The target is a cupin type-2 domain-containing protein. Its site combines a largely hydrophobic patch of β-strands with surrounding loops rich in proline, glycine and acidic residues.

Target sequence: MDFIPVNETVKTPAERFTGDVYLTMIKTPEPPSRLVASLVRFTPGARTNWHSHAVGQTLHVTEGAGLVVNRDGQVIRMRAGDTVWTPPGEEHWHGGTNTNCMSHLAMLEGPEEGGDGTTWLEPVTDDQYRTAHDA

The binder is a nanobody with this starting sequence: EVQLVESGGGVVQPGGSLRLSCAASGSDFSPNGMYWYRQAAGIERELIAIISDDGKTTYVDSVKGRFTISRDNSENTMYLQMNSLRAEDTGLYYCAALRYTILNVGYYWGQGTLVTVSS

Numbering is sequential along each chain and follows no antibody scheme. All structures and binding outcomes here come from computation rather than experiment.

CDR3 supplies most of the starting interface, reaching both the strands and the target loop around Gly115, while binder Tyr35 in CDR1 rests against target Pro31. Each mutant is built on and compared with the working design, the best sequence up to that point.

The first mutant combines leucine 98 to arginine with tyrosine 100 to methionine, both in CDR3. Leu98 touches target Pro29, and Tyr100 covers target Met25, Thr28 and Pro29. Introducing the pair lowers predicted affinity. No reliable bound arrangement emerges, so new contacts cannot be assigned. A charge beside a nonpolar proline may be unfavorable, but neither swap is isolated.

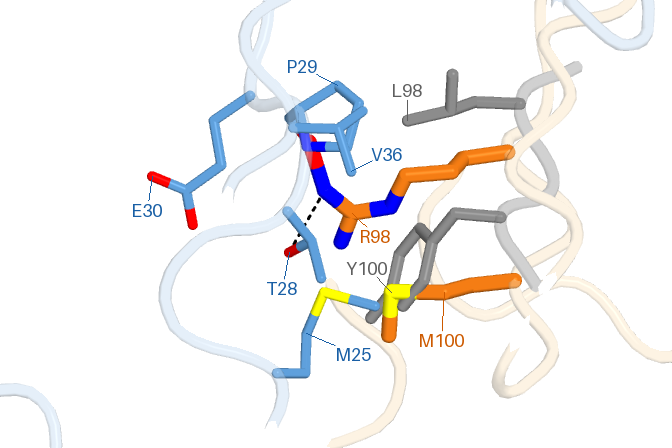
Leucine 98 to arginine and tyrosine 100 to methionine, with old side chains gray, new ones orange, and target residues including Met25, Thr28 and Pro29 blue. Here and below, any dashes link polar atoms that lie close in one sampled model; only those that persist from model to model count as bonds in the text.

Isoleucine 102 to valine shortens a side chain lying against target Thr12, Pro13, Phe17 and Leu23. This variant is predicted to engage the target about as strongly as the working design, and Ile102 stays. Valine reaches the same residues, although binder Leu103 loses target Leu23. The patch appears to accept either branched hydrophobic residue.

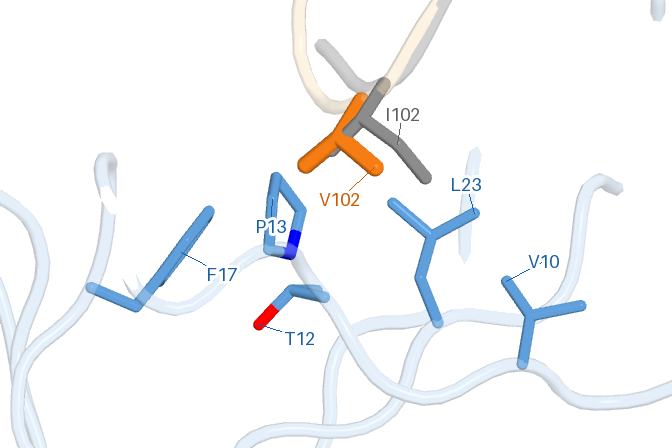
Isoleucine 102 to valine, with target Thr12, Pro13, Phe17 and Leu23.

Tyrosine 100 to serine removes the ring that spans target Met25, Thr28 and Pro29. With serine in place, modelled binding is about the same, and the swap is set aside. Ser100 retains only Pro29, while binder Ile102 and Leu103 trade some contacts for others with target Val10, Pro13 and Arg16. The aromatic ring therefore seems dispensable.

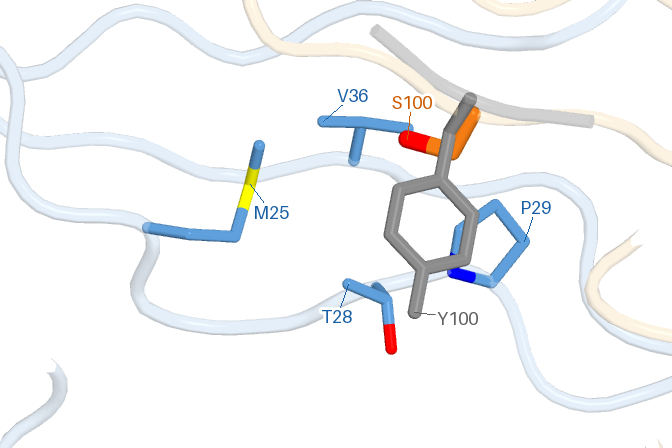
Tyrosine 100 to serine, with target Met25, Thr28 and Pro29.

Glycine 106 to threonine adds a side chain where CDR3 only grazes target Gly115 and Asp116. Once it is made, the binder is expected to grip about as tightly as before, so Gly106 remains. Threonine meets both residues and hydrogen-bonds to Asp116, but the added contacts bring no clear benefit in this sequence.

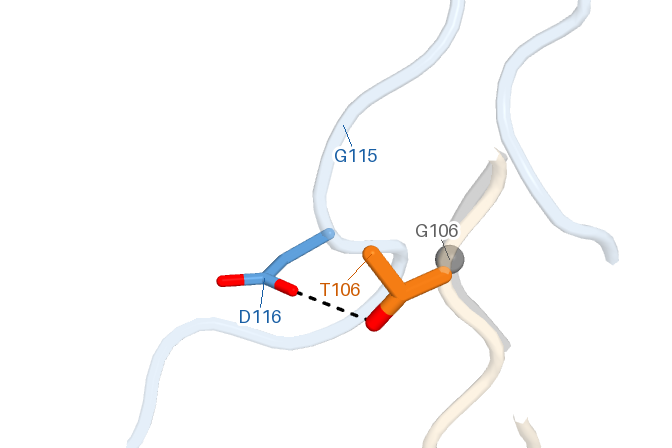
Glycine 106 to threonine, with target Gly115 and Asp116.

Tyrosine 107 to phenylalanine removes the hydroxyl from a CDR3 residue whose contact is a backbone hydrogen bond with target Gly115. The swap raises predicted affinity and enters the working design. Phe107 keeps that bond and lies against target Arg34 and Glu112, while the backbone hydrogen bond of binder Leu103 moves from target Thr118 to Trp120. A smaller, less polar side chain may settle more easily beside these loops.

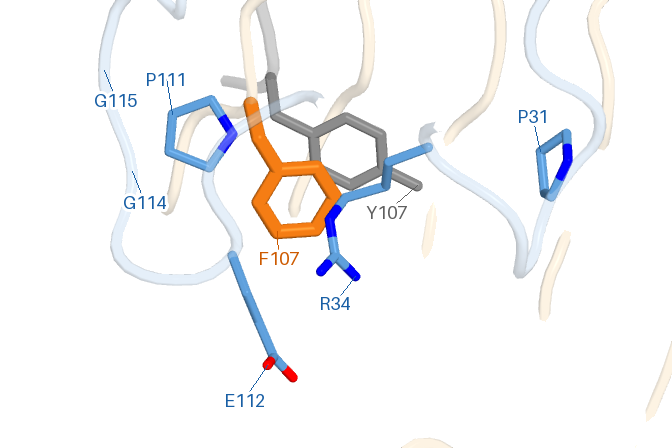
Tyrosine 107 to phenylalanine, with target Arg34, Glu112 and Gly115.

Asparagine 104 to aspartate puts a charge on a CDR3 residue that hydrogen-bonds to target Asp116 and the backbone of Gly117 and Thr118. The variant's computed binding roughly matches that of the working design, which keeps Asn104. Aspartate gives up Asp116 but preserves the backbone bonds and adds a bond to Thr118. Its similar size and ability to accept hydrogen bonds probably make it an adequate substitute.

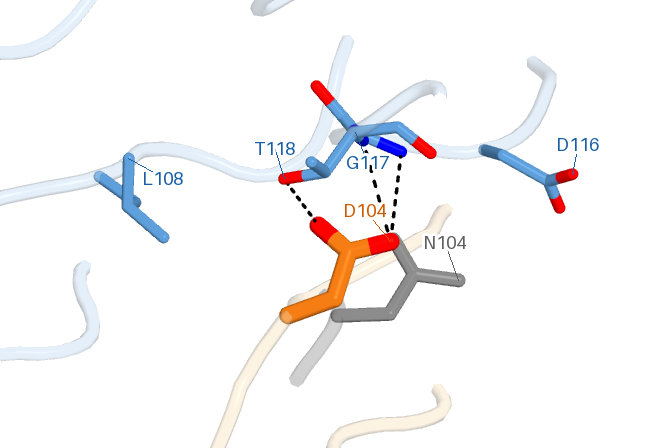
Asparagine 104 to aspartate, with target Asp116, Gly117 and Thr118.

The next mutant pairs threonine 101 to isoleucine with tyrosine 108 to lysine in CDR3. Thr101 skims target Met25, whereas Tyr108 touches target Gly115 and hydrogen-bonds to Asp116. With both in place, predicted engagement is worse, and neither is kept. Ile101 only brushes target Arg16, and Lys108 finds no lasting partner despite the acidic loop nearby. Losing the tyrosine contacts is a plausible cause, though either swap could contribute.

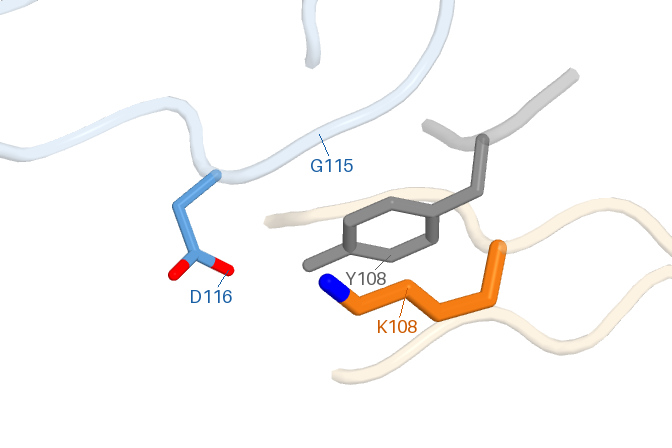
Tyrosine 108 to lysine, with target Gly115 and Asp116.

Asparagine 104 to histidine is combined with glycine 106 to methionine. Asn104 bonds to target Asp116, Gly117 and Thr118, and Gly106 sits loosely beside the same loop. Once both swaps are made, the expected grip is about unchanged, and the working design stands. His104 bonds to Asp116 and touches target Trp120 but lacks the backbone bonds, while Met106 lies along target Gly115 and Asp116. Binder Val105 loses target Leu108, Glu109 and Gly110, so gains and losses may cancel.

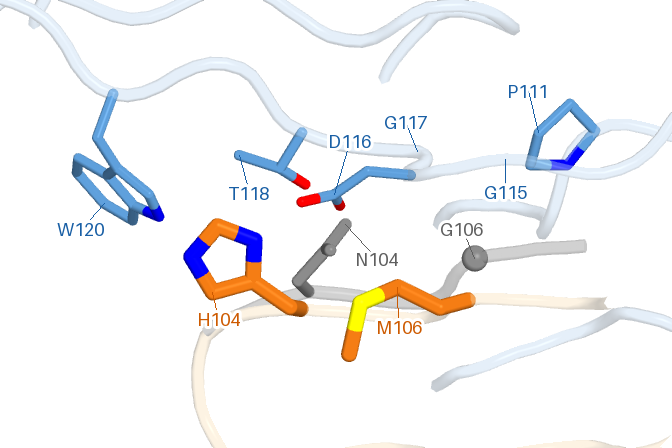
Asparagine 104 to histidine and glycine 106 to methionine, with target Gly115, Asp116, Thr118 and Trp120.

Isoleucine 50 to glutamate, in CDR2, accompanies phenylalanine 107 to valine. Ile50 contacts target Pro31 and Pro32, and the Phe107 side chain lies by target Arg34 and Glu112. Introducing the pair raises predicted affinity, and both are carried forward. Glu50 makes no stable contact, while Val107 keeps the backbone bond to target Gly115 and nestles against Gly110, Pro111 and Gly114. Binder Leu98 also gains target Pro31. Compact valine may fit the glycine-rich loop better, although this mutant alone cannot divide the credit.

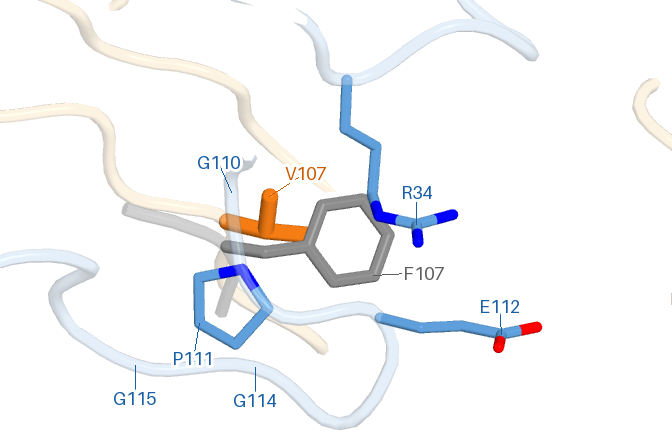
Phenylalanine 107 to valine, with target Gly110, Pro111, Gly114 and Gly115.

Glycine 106 to threonine is now made alongside Glu50 and Val107, where the glycine still has only glancing contact with target Gly115 and Asp116. This variant is predicted to engage the target more strongly and becomes the working design. Thr106 contacts both residues and hydrogen-bonds to Asp116, which loses its bonds to binder Asn104 and Tyr108. Binder framework residue Leu47 gains target Pro31. Threonine made the same contacts earlier without benefit, so its value seems to depend on the surrounding sequence.

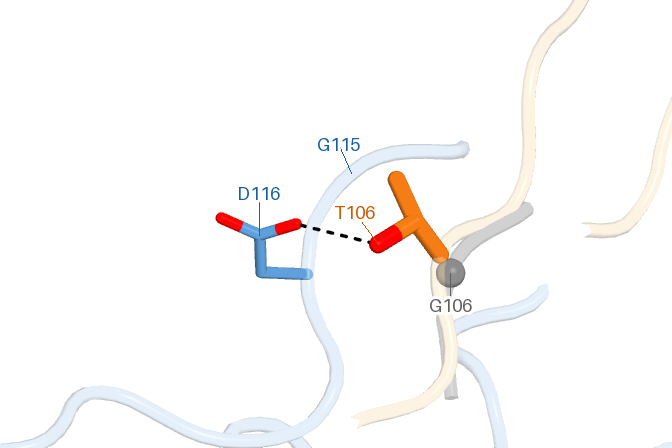
Glycine 106 to threonine, beside target Gly115 and Asp116.

Valine 107 to phenylalanine restores the ring where valine meets target Gly110, Pro111 and Gly114. With phenylalanine in place, modelled engagement is worse, so Val107 stays. Only the backbone bond to target Gly115 survives at this position, and binder Leu98 loses target Pro31. This single swap supports the inference that the loop prefers a compact side chain.

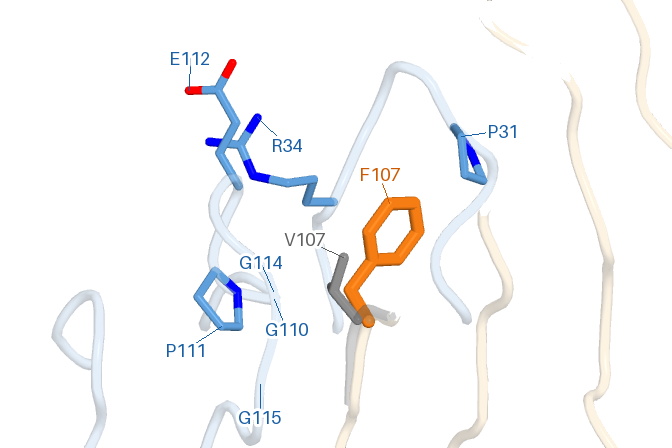
Valine 107 to phenylalanine, with target Gly110, Pro111, Gly114 and Gly115.

Glycine 33 to tyrosine places a ring at a CDR1 position with no persistent target contact. After this swap the binder is expected to hold about as tightly as the working design, which keeps Gly33. Tyr33 reaches target Glu30 and Pro31, but binder Leu47 and Leu98 both lose Pro31. The ring appears to replace existing packing rather than add to it.

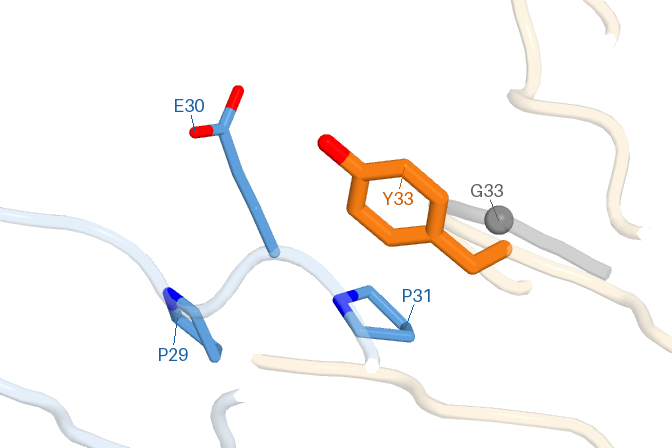
Glycine 33 to tyrosine, with target Pro29, Glu30 and Pro31.

Asparagine 104 to phenylalanine replaces an amide that lies against target Asp116 and Thr118 and bonds to the backbone of Gly117 and Thr118. Introducing it lowers predicted affinity sharply, and it is dropped. The complex cannot be modelled with confidence. A bulky ring unable to form those hydrogen bonds probably suits this polar spot poorly.

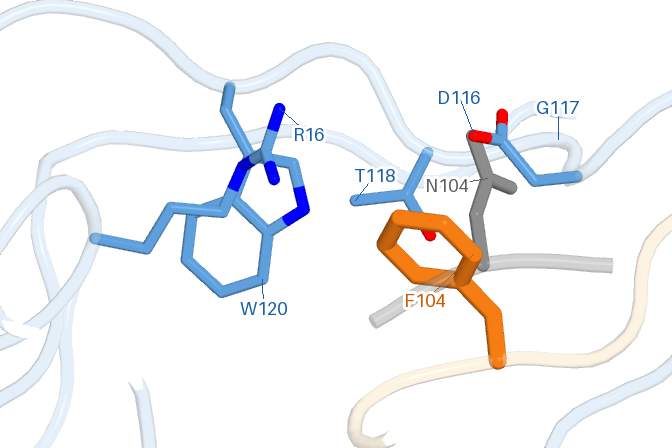
Asparagine 104 to phenylalanine, with target Asp116, Gly117 and Thr118.

Leucine 98 to lysine alters the side chain resting on target Pro29 and Pro31. This variant is predicted to bind far less strongly than the working design and is discarded. As with the arginine-containing mutant, no dependable binding geometry is found. Both results suggest that the proline rings need a nonpolar partner rather than a positive charge.

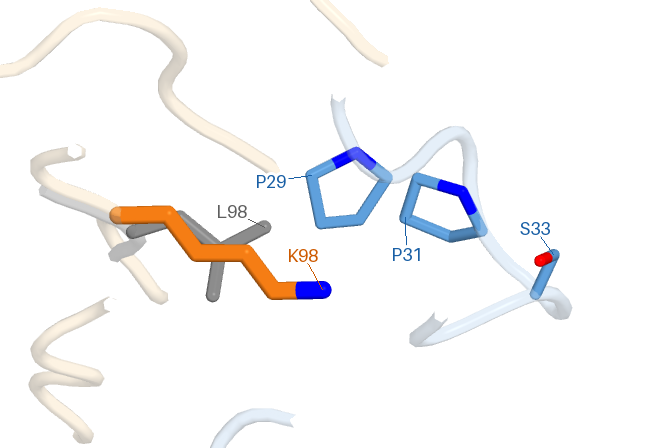
Leucine 98 to lysine, with target Pro29, Pro31 and Ser33.

Threonine 106 to tyrosine enlarges the residue that touches target Gly115 and hydrogen-bonds to Asp116. With tyrosine in place, computed engagement is worse, and Thr106 is retained. Tyr106 still leans on Asp116 but loses the hydrogen bond and the Gly115 contact. Its hydroxyl probably lies too far from the backbone to stand in for that of threonine.

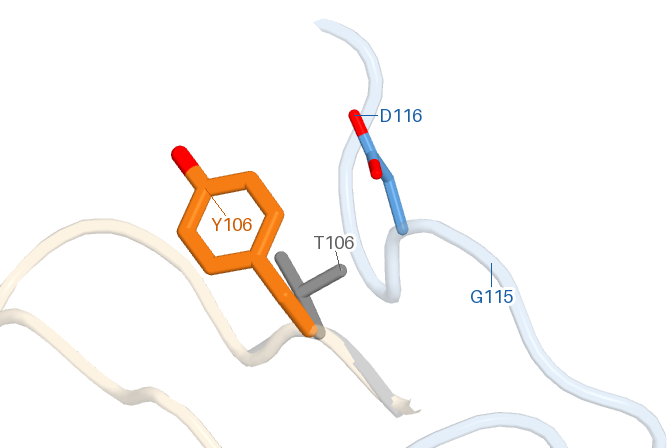
Threonine 106 to tyrosine, with target Gly115 and Asp116.

Glutamate 50 to isoleucine is paired with valine 107 to phenylalanine. Glu50 scarcely reaches target Pro31, while Val107 sits against target Gly110, Pro111 and Gly114. Once both swaps are made, the expected grip is far looser, and neither is kept. Phe107 exchanges valine's packing for target Pro31 and Arg34, and binder Leu98 loses Pro31. The drop exceeds that for Phe107 alone, suggesting that Glu50 helps. The contacts do not explain why, since Ile50 is equally peripheral.

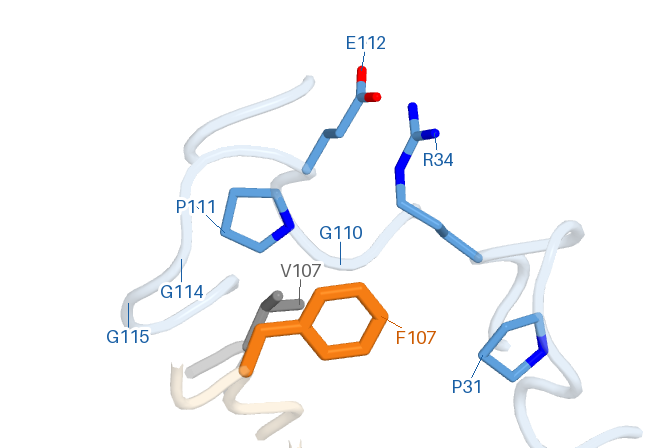
Valine 107 to phenylalanine, with target Pro31, Arg34, Pro111 and Gly115.

Another mutant joins glycine 33 to tyrosine with valine 107 to phenylalanine. Gly33 has no regular partner, and Val107 adjoins target Gly110, Pro111 and Gly114. Introducing both greatly lowers predicted affinity, leaving the working design unchanged. Tyr33 merely grazes target Pro29, Phe107 keeps only its backbone bond to target Gly115, and binder Leu98 again loses target Pro31. Tyr33, tolerated alone, appears costly in combination with Phe107.

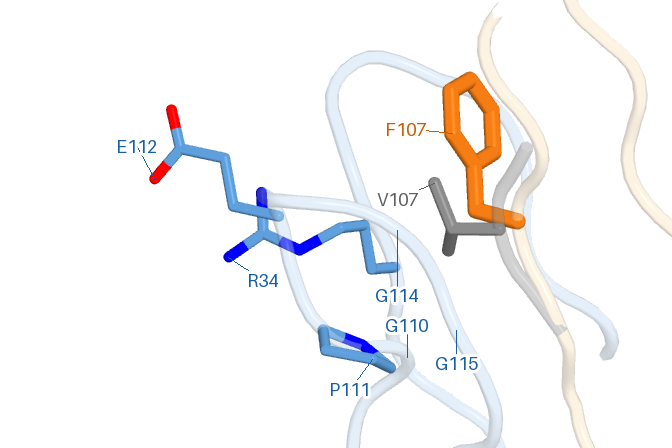
Valine 107 to phenylalanine, with target Arg34, Gly110, Pro111 and Gly114.

Asparagine 104 to histidine, now on its own, changes the residue bonded to the backbone of target Gly117 and Thr118. The variant is predicted to engage the target far less strongly and is not adopted. His104 touches target Asp116 and Thr118 and bonds to Asp116, but the backbone bonds disappear. Their loss may explain the drop, though its cost must vary with context, since histidine was tolerated in a binder carrying Ile50, Met106 and Phe107.

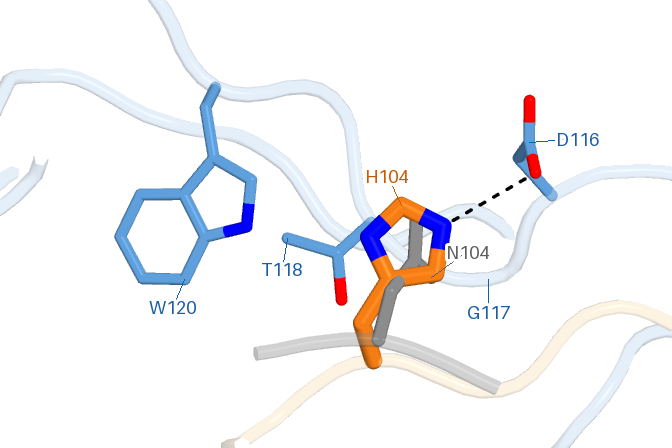
Asparagine 104 to histidine, with target Asp116, Gly117, Thr118 and Trp120.

The best design overall carries isoleucine 50 to glutamate, glycine 106 to threonine and tyrosine 107 to valine. It is predicted to bind far better than the starting sequence, with moderate confidence in the modelled interface.

Final sequence: EVQLVESGGGVVQPGGSLRLSCAASGSDFSPNGMYWYRQAAGIERELIAEISDDGKTTYVDSVKGRFTISRDNSENTMYLQMNSLRAEDTGLYYCAALRYTILNVTVYWGQGTLVTVSS

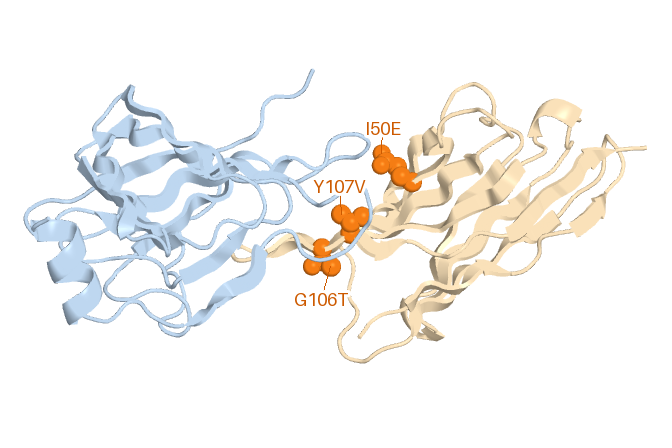
The final complex, with the target pale blue, the binder pale orange and side chains that differ from the start shown as orange spheres.

The predictions favor a CDR3 that is hydrophobic over the target's nonpolar patch and hydrogen-bonded along its glycine-rich loop. Binder Ile102 covers target Val10, Leu23 and Met25, and binder Leu103 covers target Pro13, Phe17 and Trp120. Binder Val105 and Val107 pair their backbones with target Gly117 and Gly115. Along this loop, the preferred binder side chains are small: asparagine or aspartate at 104, threonine at 106 to bond with target Asp116 once Glu50 and Val107 are present, and valine at 107. Target Pro29 and Pro31 favor nonpolar packing from binder Leu98, assisted at Pro31 by Tyr35 and Leu47. Glutamate appears preferable to isoleucine at binder position 50 despite little direct contact, while positions 100 and 102 tolerate smaller residues in the starting sequence.

The predictions disfavor a positive charge at binder position 98, aromatic rings at 104, 106 or 107 in the final design, and the pairing of Ile101 with Lys108. Extra contacts alone do not ensure better predicted binding, and a swap that is neutral in one sequence deserves another look after its neighbors change.